# Side-chain substitutions in a minibinder against enamine/imine deaminase

Target, an enamine/imine deaminase from the Terrabacteria group: MSEKIYTKQAPEPLGPYSQAIATDKIVFMSGQLGLKDGKLAPDLAGQTKQAIMNLQSVLKEAGLSLENIVKTNCFLTNLDDFNEFNQVYAEFFGDIAPARSAVQVGKLPAGGIVEIEAIAVR

Starting design, a minibinder of 65 residues: SEIEKYLKQGEYYKIEVILFRLAKRGVSREELMEMAQEIANRIGNEEARAEFFEDAEVLIDMGIQ

This is the structural model for those sequences.
Amino acid sequence: MSEKIYTKQAPEPLGPYSQAIATDKIVFMSGQLGLKDGKLAPDLAGQTKQAIMNLQSVLKEAGLSLENIVKTNCFLTNLDDFNEFNQVYAEFFGDIAPARSAVQVGKLPAGGIVEIEAIAVR
Amino acid sequence: SEIEKYLKQGEYYKIEVILFRLAKRGVSREELMEMAQEIANRIGNEEARAEFFEDAEVLIDMGIQ
């Protein structure tokens, strides 16, 4: 296909997946939880911040930044928290404004309450 | 202030987001790093202080880009 992206600055994949796969123009990024050094941030705002920082770390390894993101998929365990999630999300993406889906899911890995997946273009 | 509130509540990561926002608004790296250091000095727990300062620096640099 193309090239696997890996950095120690983002959570280690604990299964059969890559942090991102880069093709000629499109970078497909695995969803990120609010994990750092194996620990989840204590609440939704912290997990949202950390998930986005993890996306940035992976993008940096590909020579890109959040400005290259054109699509996000946001998975929340409780959409009643959407406004709190969105306040943090907007600090990072308010100017970039990528296409977005936000949906409620039954459960996320590692006890997470938010996961953010992205597609970037170079 | 919001920063004082979050310090008292131990919600240091919310302060990190405020620093990111200020960086995006054009506050200098030097001023923001001074603010981060002053805030860190008010965090009693050594691990929390170090974690805050590390994350703050990353977020400040992200905001300046």

The site on the target is mostly helical. Met53 and Phe92 provide a hydrophobic patch, accompanied by the basic residues Lys36, Lys39 and Lys49 and the acidic residues Asp43, Glu84 and Glu91. The binder faces this surface with its second and fourth helices.

Every structure and binding effect described here is a computational prediction rather than a measurement. Each variant is made from, and compared with, the best design so far, called the reference. This is initially the starting design, and substitutions are carried forward only where stated.

1. The first variant combines Glu16→Tyr in binder helix 2 with Val58→Arg in helix 4. Glu16 forms a salt bridge with target Lys49, and Val58 rests against target Met53. Predicted binding is far weaker, and the binder cannot be placed reliably. Tyrosine gives up a charge pair while arginine adds positive charge near the target's lysines, so either or both may be responsible.

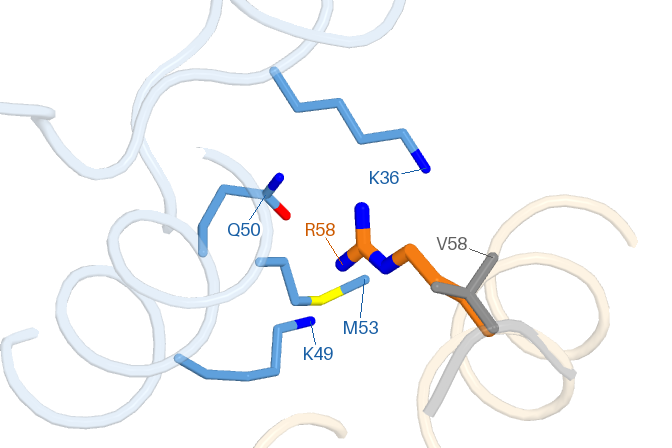
Val58→Arg overlaid on the reference pose, with the old side chain in gray, the new in orange, and target Lys36, Lys49, Gln50 and Met53 in blue. The close-ups each come from a single predicted structure, whose polar contacts are dashed; a bond that most other predictions lack is treated as absent in the text.

2. Phe20→Val and Glu54→Trp replace a binder ring that lies against target Phe92 and a carboxylate that pairs with target Lys36. The variant is predicted to bind much worse, with no well-defined complex. Reduced hydrophobic contact and a lost salt bridge are both plausible causes, which this pair cannot separate.

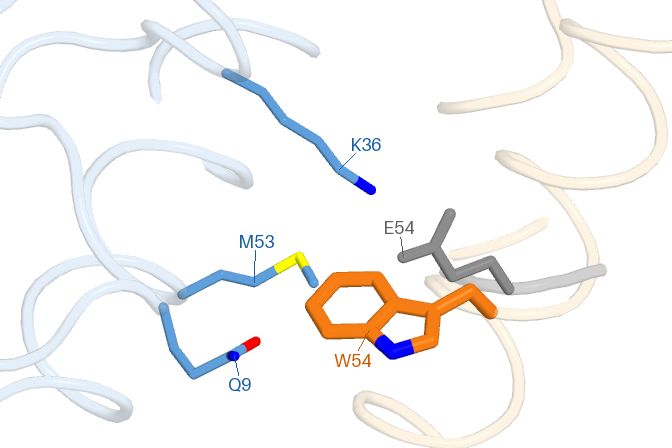
Binder Glu54→Trp with target Gln9, Lys36 and Met53.

3. The binder receives Phe20→Tyr and Leu59→His. Both original residues touch target Phe92, and Leu59 also meets target Met53. Predicted binding is much weaker, and the docking is uncertain. Each substitution brings a polar group to the hydrophobic patch, where it may have to shed water without finding a hydrogen-bond partner.

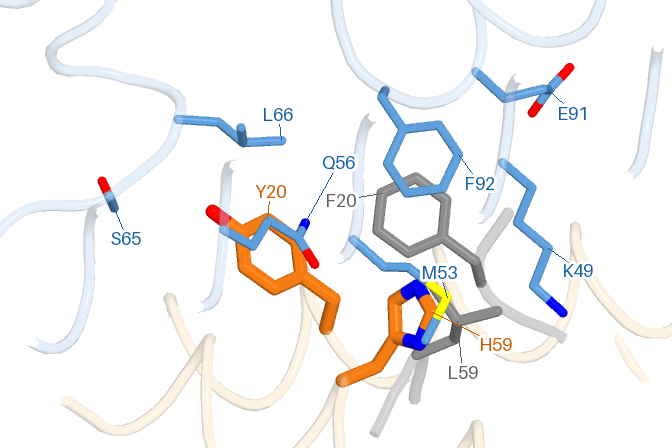
Binder Phe20→Tyr and Leu59→His among target residues including Lys49, Met53, Glu91 and Phe92.

4. Ala48→Leu enlarges a residue of binder helix 4 that has no consistent contact with the target. Predicted binding is essentially unchanged. Leucine likewise finds no regular partner, which suggests that its extra hydrophobic surface lies outside the interface.

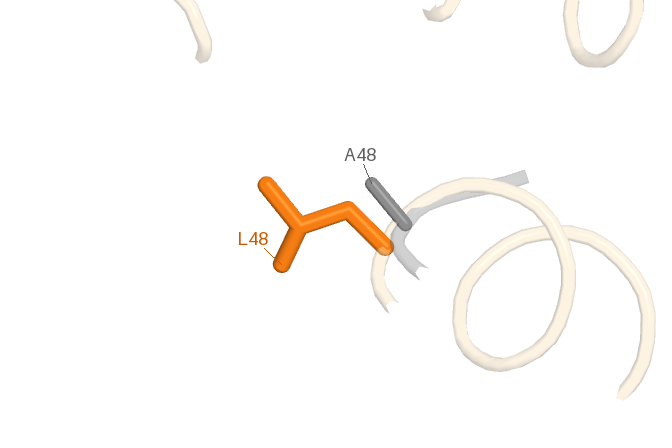
Binder Ala48→Leu, with no target residue near enough to be drawn.

5. Phe20→Val is now made alone, at the binder position that meets target Phe92. This variant is predicted to bind far worse and has no dependable placement. The substitution is therefore enough to produce a loss like that of variant 2, although the effect of Glu54→Trp stays unknown. Valine is hydrophobic, but probably too short to replace the contact between two rings.

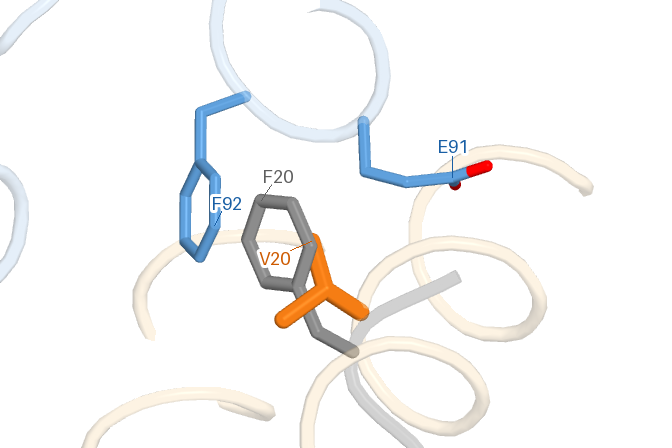
Binder Phe20→Val beside target Glu91 and Phe92.

6. Val58→Met lengthens a binder side chain that sits against target Met53. The variant is predicted to bind about as well as the reference. Methionine keeps that contact and also reaches target Gln56. The position evidently has room for a longer chain, but an added contact need not bring a predicted gain.

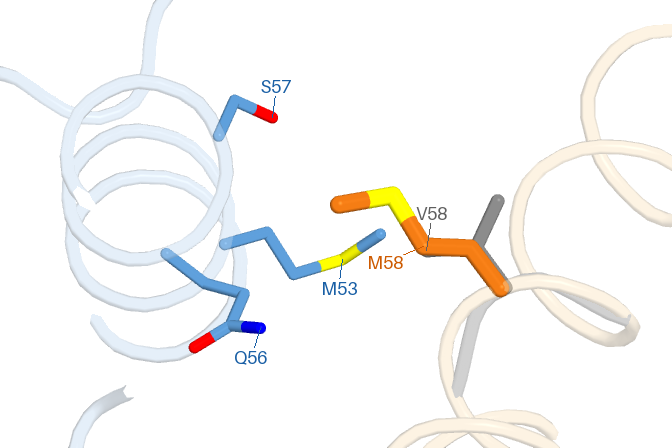
Binder Val58→Met with target Met53, Gln56 and Ser57.

7. Phe20→Tyr is paired with Leu59→Ala, again altering two binder residues that cover target Phe92 and, in the case of Leu59, target Met53. Far weaker binding is predicted, and no reliable interface emerges. Alanine may leave a hollow over the patch, and the tyrosine hydroxyl may be poorly accommodated. Since variant 3 also contains the tyrosine, neither pair isolates the contribution of position 59.

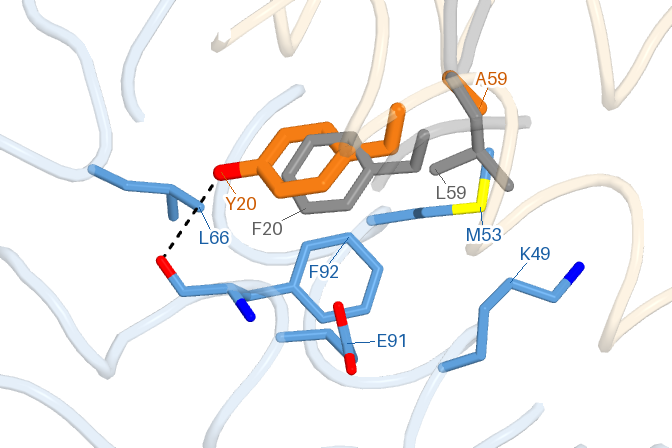
Binder Phe20→Tyr and Leu59→Ala with target Lys49, Met53, Leu66, Glu91 and Phe92.

8. Tyr13→Met and Phe20→Arg both fall in binder helix 2. Tyr13 hydrogen-bonds to target Asp43 and lies against target Asp43, Ala45 and Lys49, while Phe20 contacts target Phe92. The variant is predicted to bind worse, and its position on the target is unresolved. Given variant 5, exchanging the ring at position 20 for a charged chain is the likelier cause, though the methionine's share is unknown.

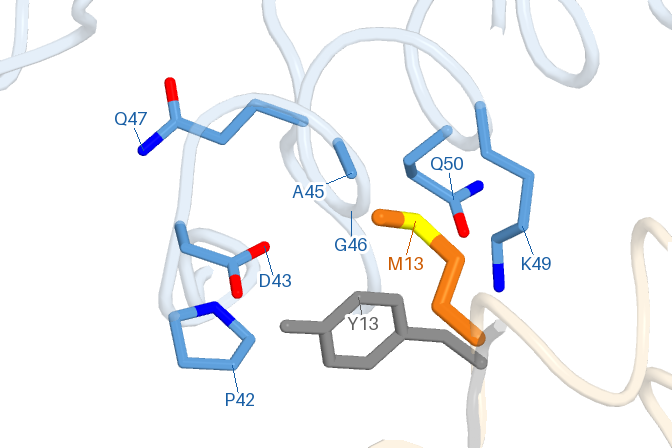
Binder Tyr13→Met overlaid on the reference pose, near target residues including Asp43, Ala45, Gly46 and Lys49.

9. Asp55→Ile replaces a binder residue that forms salt bridges with target Lys36 and Lys49 and touches target Met53. Predicted binding becomes far weaker, leaving no trustworthy contacts to inspect. Isoleucine might suit the methionine, but it cannot balance the lysines, so the negative charge is probably what matters here.

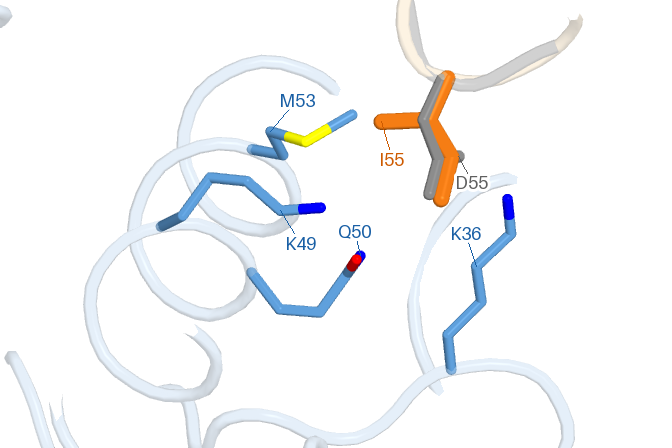
Binder Asp55→Ile overlaid on the reference pose, with target Lys36, Lys49, Gln50 and Met53.

10. Lys24→Arg accompanies Asp55→Gly. Binder Lys24 hydrogen-bonds to the backbone of target Glu91 and pairs with target Asp95, while Asp55 engages target Lys36, Lys49 and Met53. The combination is predicted to bind much worse, without a settled binding mode. Arginine preserves its position's charge, whereas glycine removes the carboxylate and tends to destabilize helices. Together with variant 9, this points to position 55 without clearing the arginine.

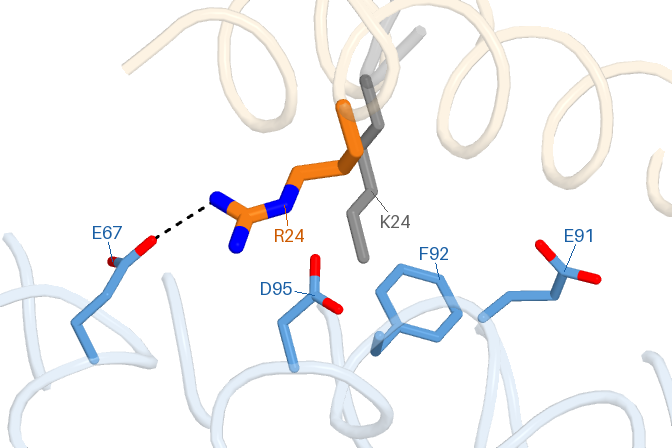
Binder Lys24→Arg with target Glu67, Glu91, Phe92 and Asp95.

11. Arg21→Glu reverses the charge of a binder residue that forms a salt bridge with target Glu91. Predicted binding is far weaker, and the arrangement of the two chains is uncertain. The likely explanation is that an attraction has become a repulsion between carboxylates.

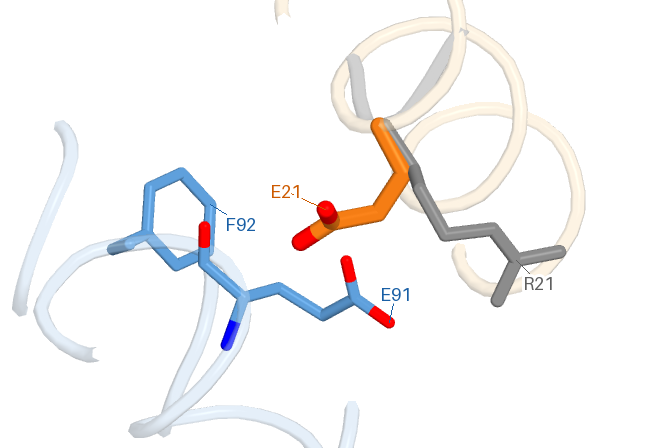
Binder Arg21→Glu overlaid on the reference pose, beside target Glu91 and Phe92.

12. Glu11→Lys and Asn45→Asp alter two binder loop residues, neither in regular contact with the target. No appreciable change in binding is predicted. The new side chains also make no lasting contact, so these charges seem too peripheral to matter much, although opposing effects could cancel.

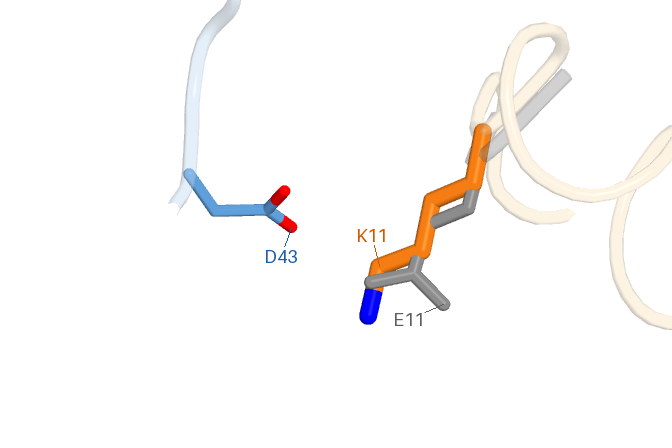
Binder Glu11→Lys with target Asp43.

13. Leu59→Lys changes only the binder leucine that lies against target Met53 and Phe92. The variant is predicted to bind far worse, and no credible complex forms. This isolates position 59 as sensitive, probably because a charged amino group is costly to bury between two nonpolar side chains.

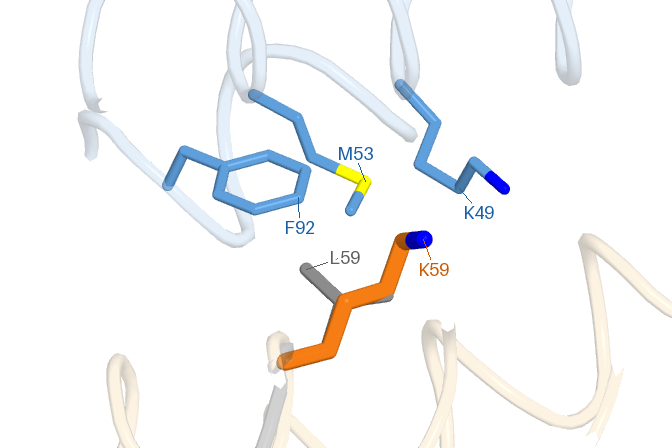
Binder Leu59→Lys overlaid on the reference pose, with target Lys49, Met53 and Phe92.

14. Val17→Ile and Val58→Lys replace binder valines that touch target Glu91 and Met53, respectively. Predicted binding is stronger, and the variant becomes the reference with both substitutions. Each new residue keeps its predecessor's partner, and Lys58 also comes close to the like charge of target Lys36. These contacts do not explain the gain. Slightly fuller packing is possible, but neither substitution can be credited alone.

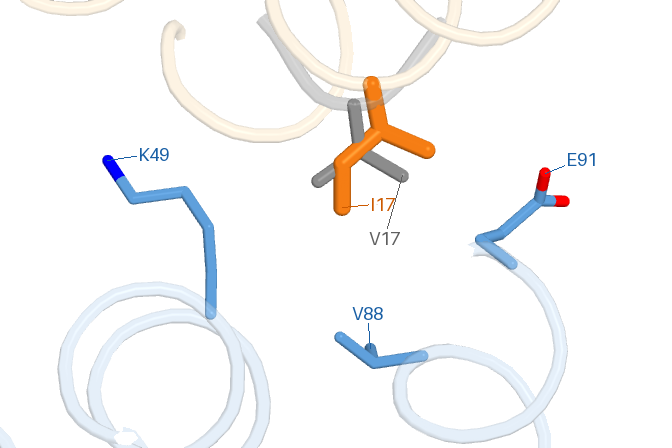
Binder Val17→Ile with target Lys49, Val88 and Glu91.

15. In the new reference, Phe20→Gln exchanges the binder ring facing target Phe92 for a neutral amide. Much weaker binding is predicted, with no secure placement. Glutamine reaches further than valine but is polar, so the two single substitutions together suggest that this position needs both size and hydrophobicity.

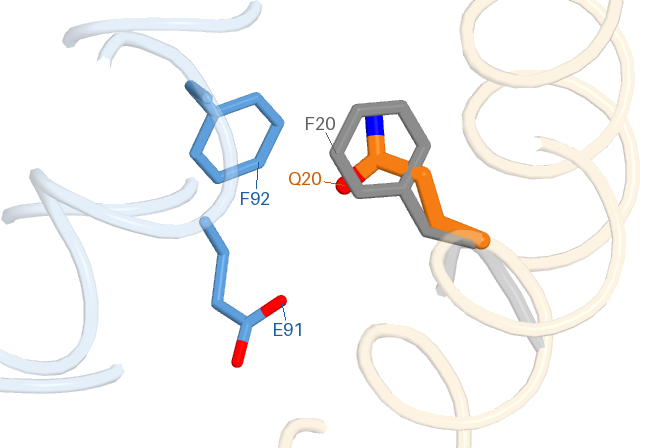
Binder Phe20→Gln overlaid on the reference pose, with target Glu91 and Phe92.

16. Glu51→Ser shortens a residue of binder helix 4 that only grazes target Lys36. The variant is predicted to bind better and is adopted as the reference. Ser51 hydrogen-bonds to target Lys36, with backbone as well as side-chain atoms involved. Binder Asp55 now also rests against that lysine, and binder Lys58 is no longer close to it. The small polar residue seems to let this target loop settle more snugly against the helix.

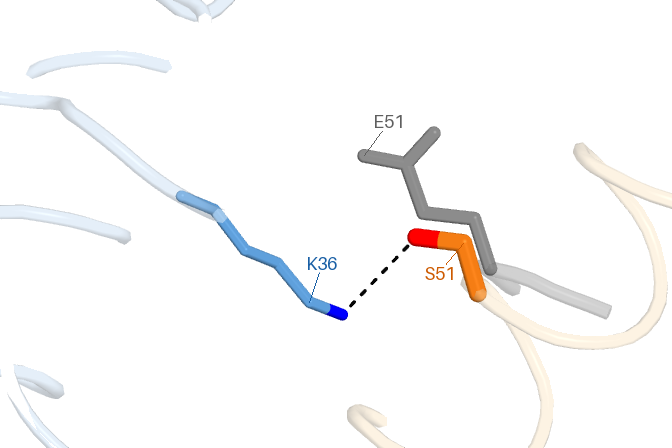
Binder Glu51→Ser with target Lys36.

17. Glu47→Asp removes one methylene group from a binder residue that pairs with target Lys39. Predicted binding stays about the same, and the reference keeps its glutamate. Aspartate makes no persistent contact, presumably because of its shorter reach. This salt bridge thus appears to contribute little, as is common for charge pairs exposed to water.

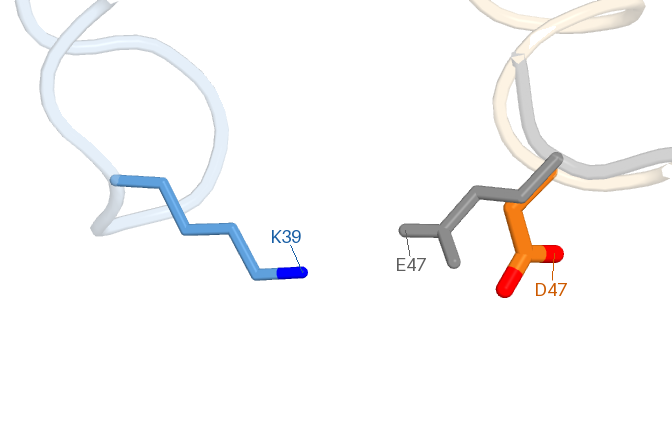
Binder Glu47→Asp with target Lys39.

18. Tyr13→Ala reduces a binder ring to a methyl group. In the current reference, the tyrosine hydrogen-bonds to target Asp43 and contacts target Asp43, Ala45, Gly46 and Lys49. Predicted binding is far stronger, and the substitution is carried forward. Ala13 only brushes target Gly46 and Lys49, but binder Lys14 now meets target Ala45 and forms a salt bridge with target Glu84, while binder Ile17 reaches target Lys49. Despite its own contacts, the bulky ring may have held this end of helix 2 away from the surface.

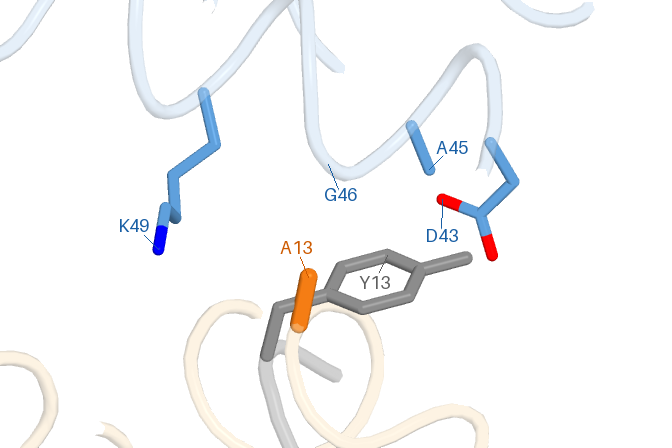
Binder Tyr13→Ala with target Asp43, Ala45, Gly46 and Lys49.

The best design overall carries Tyr13→Ala, Val17→Ile, Glu51→Ser and Val58→Lys. It is predicted to bind far better than the starting design, and its interface is modelled with confidence.

Final sequence: SEIEKYLKQGEYAKIEIILFRLAKRGVSREELMEMAQEIANRIGNEEARASFFEDAEKLIDMGIQ

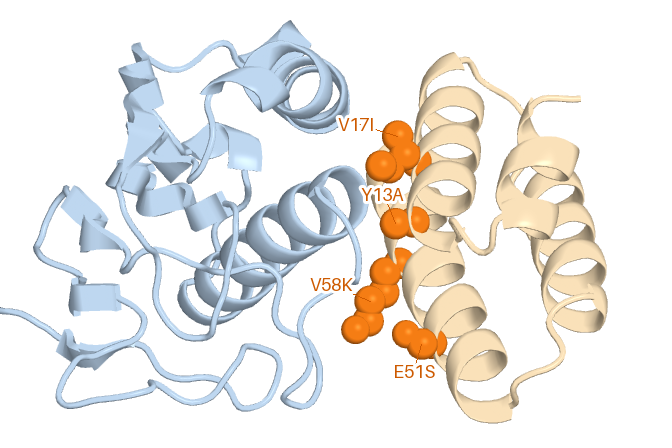
The whole final complex, with the target in pale blue, the binder in pale orange and the side chains that differ from the start as orange spheres.

The predictions favor a binder that covers target Met53 and Phe92 with substantial nonpolar side chains, namely phenylalanine at position 20 and leucine at 59. Around this patch they favor complementary charges, above all binder Asp55 between target Lys36 and Lys49, and binder Arg21 opposite target Glu91. In the final model, binder Glu16, Lys24 and Glu54 add salt bridges to target Lys49, Glu91 and Lys36, respectively, and binder Met62 extends the cover over target Phe92, although none of these four is tested alone.

At the margins, the predictions favor small residues: alanine at binder position 13, which appears to let its neighbors engage, and serine at 51, which hydrogen-bonds to target Lys36. Binder Ile17 and Lys58 are favored as a pair, while the substitutions tried at 11, 45, 47 and 48 make little difference. The changes to avoid, on these predictions, are a small or polar residue at binder position 20, a positive charge at 59, loss of the carboxylate at 55 and charge reversal at 21.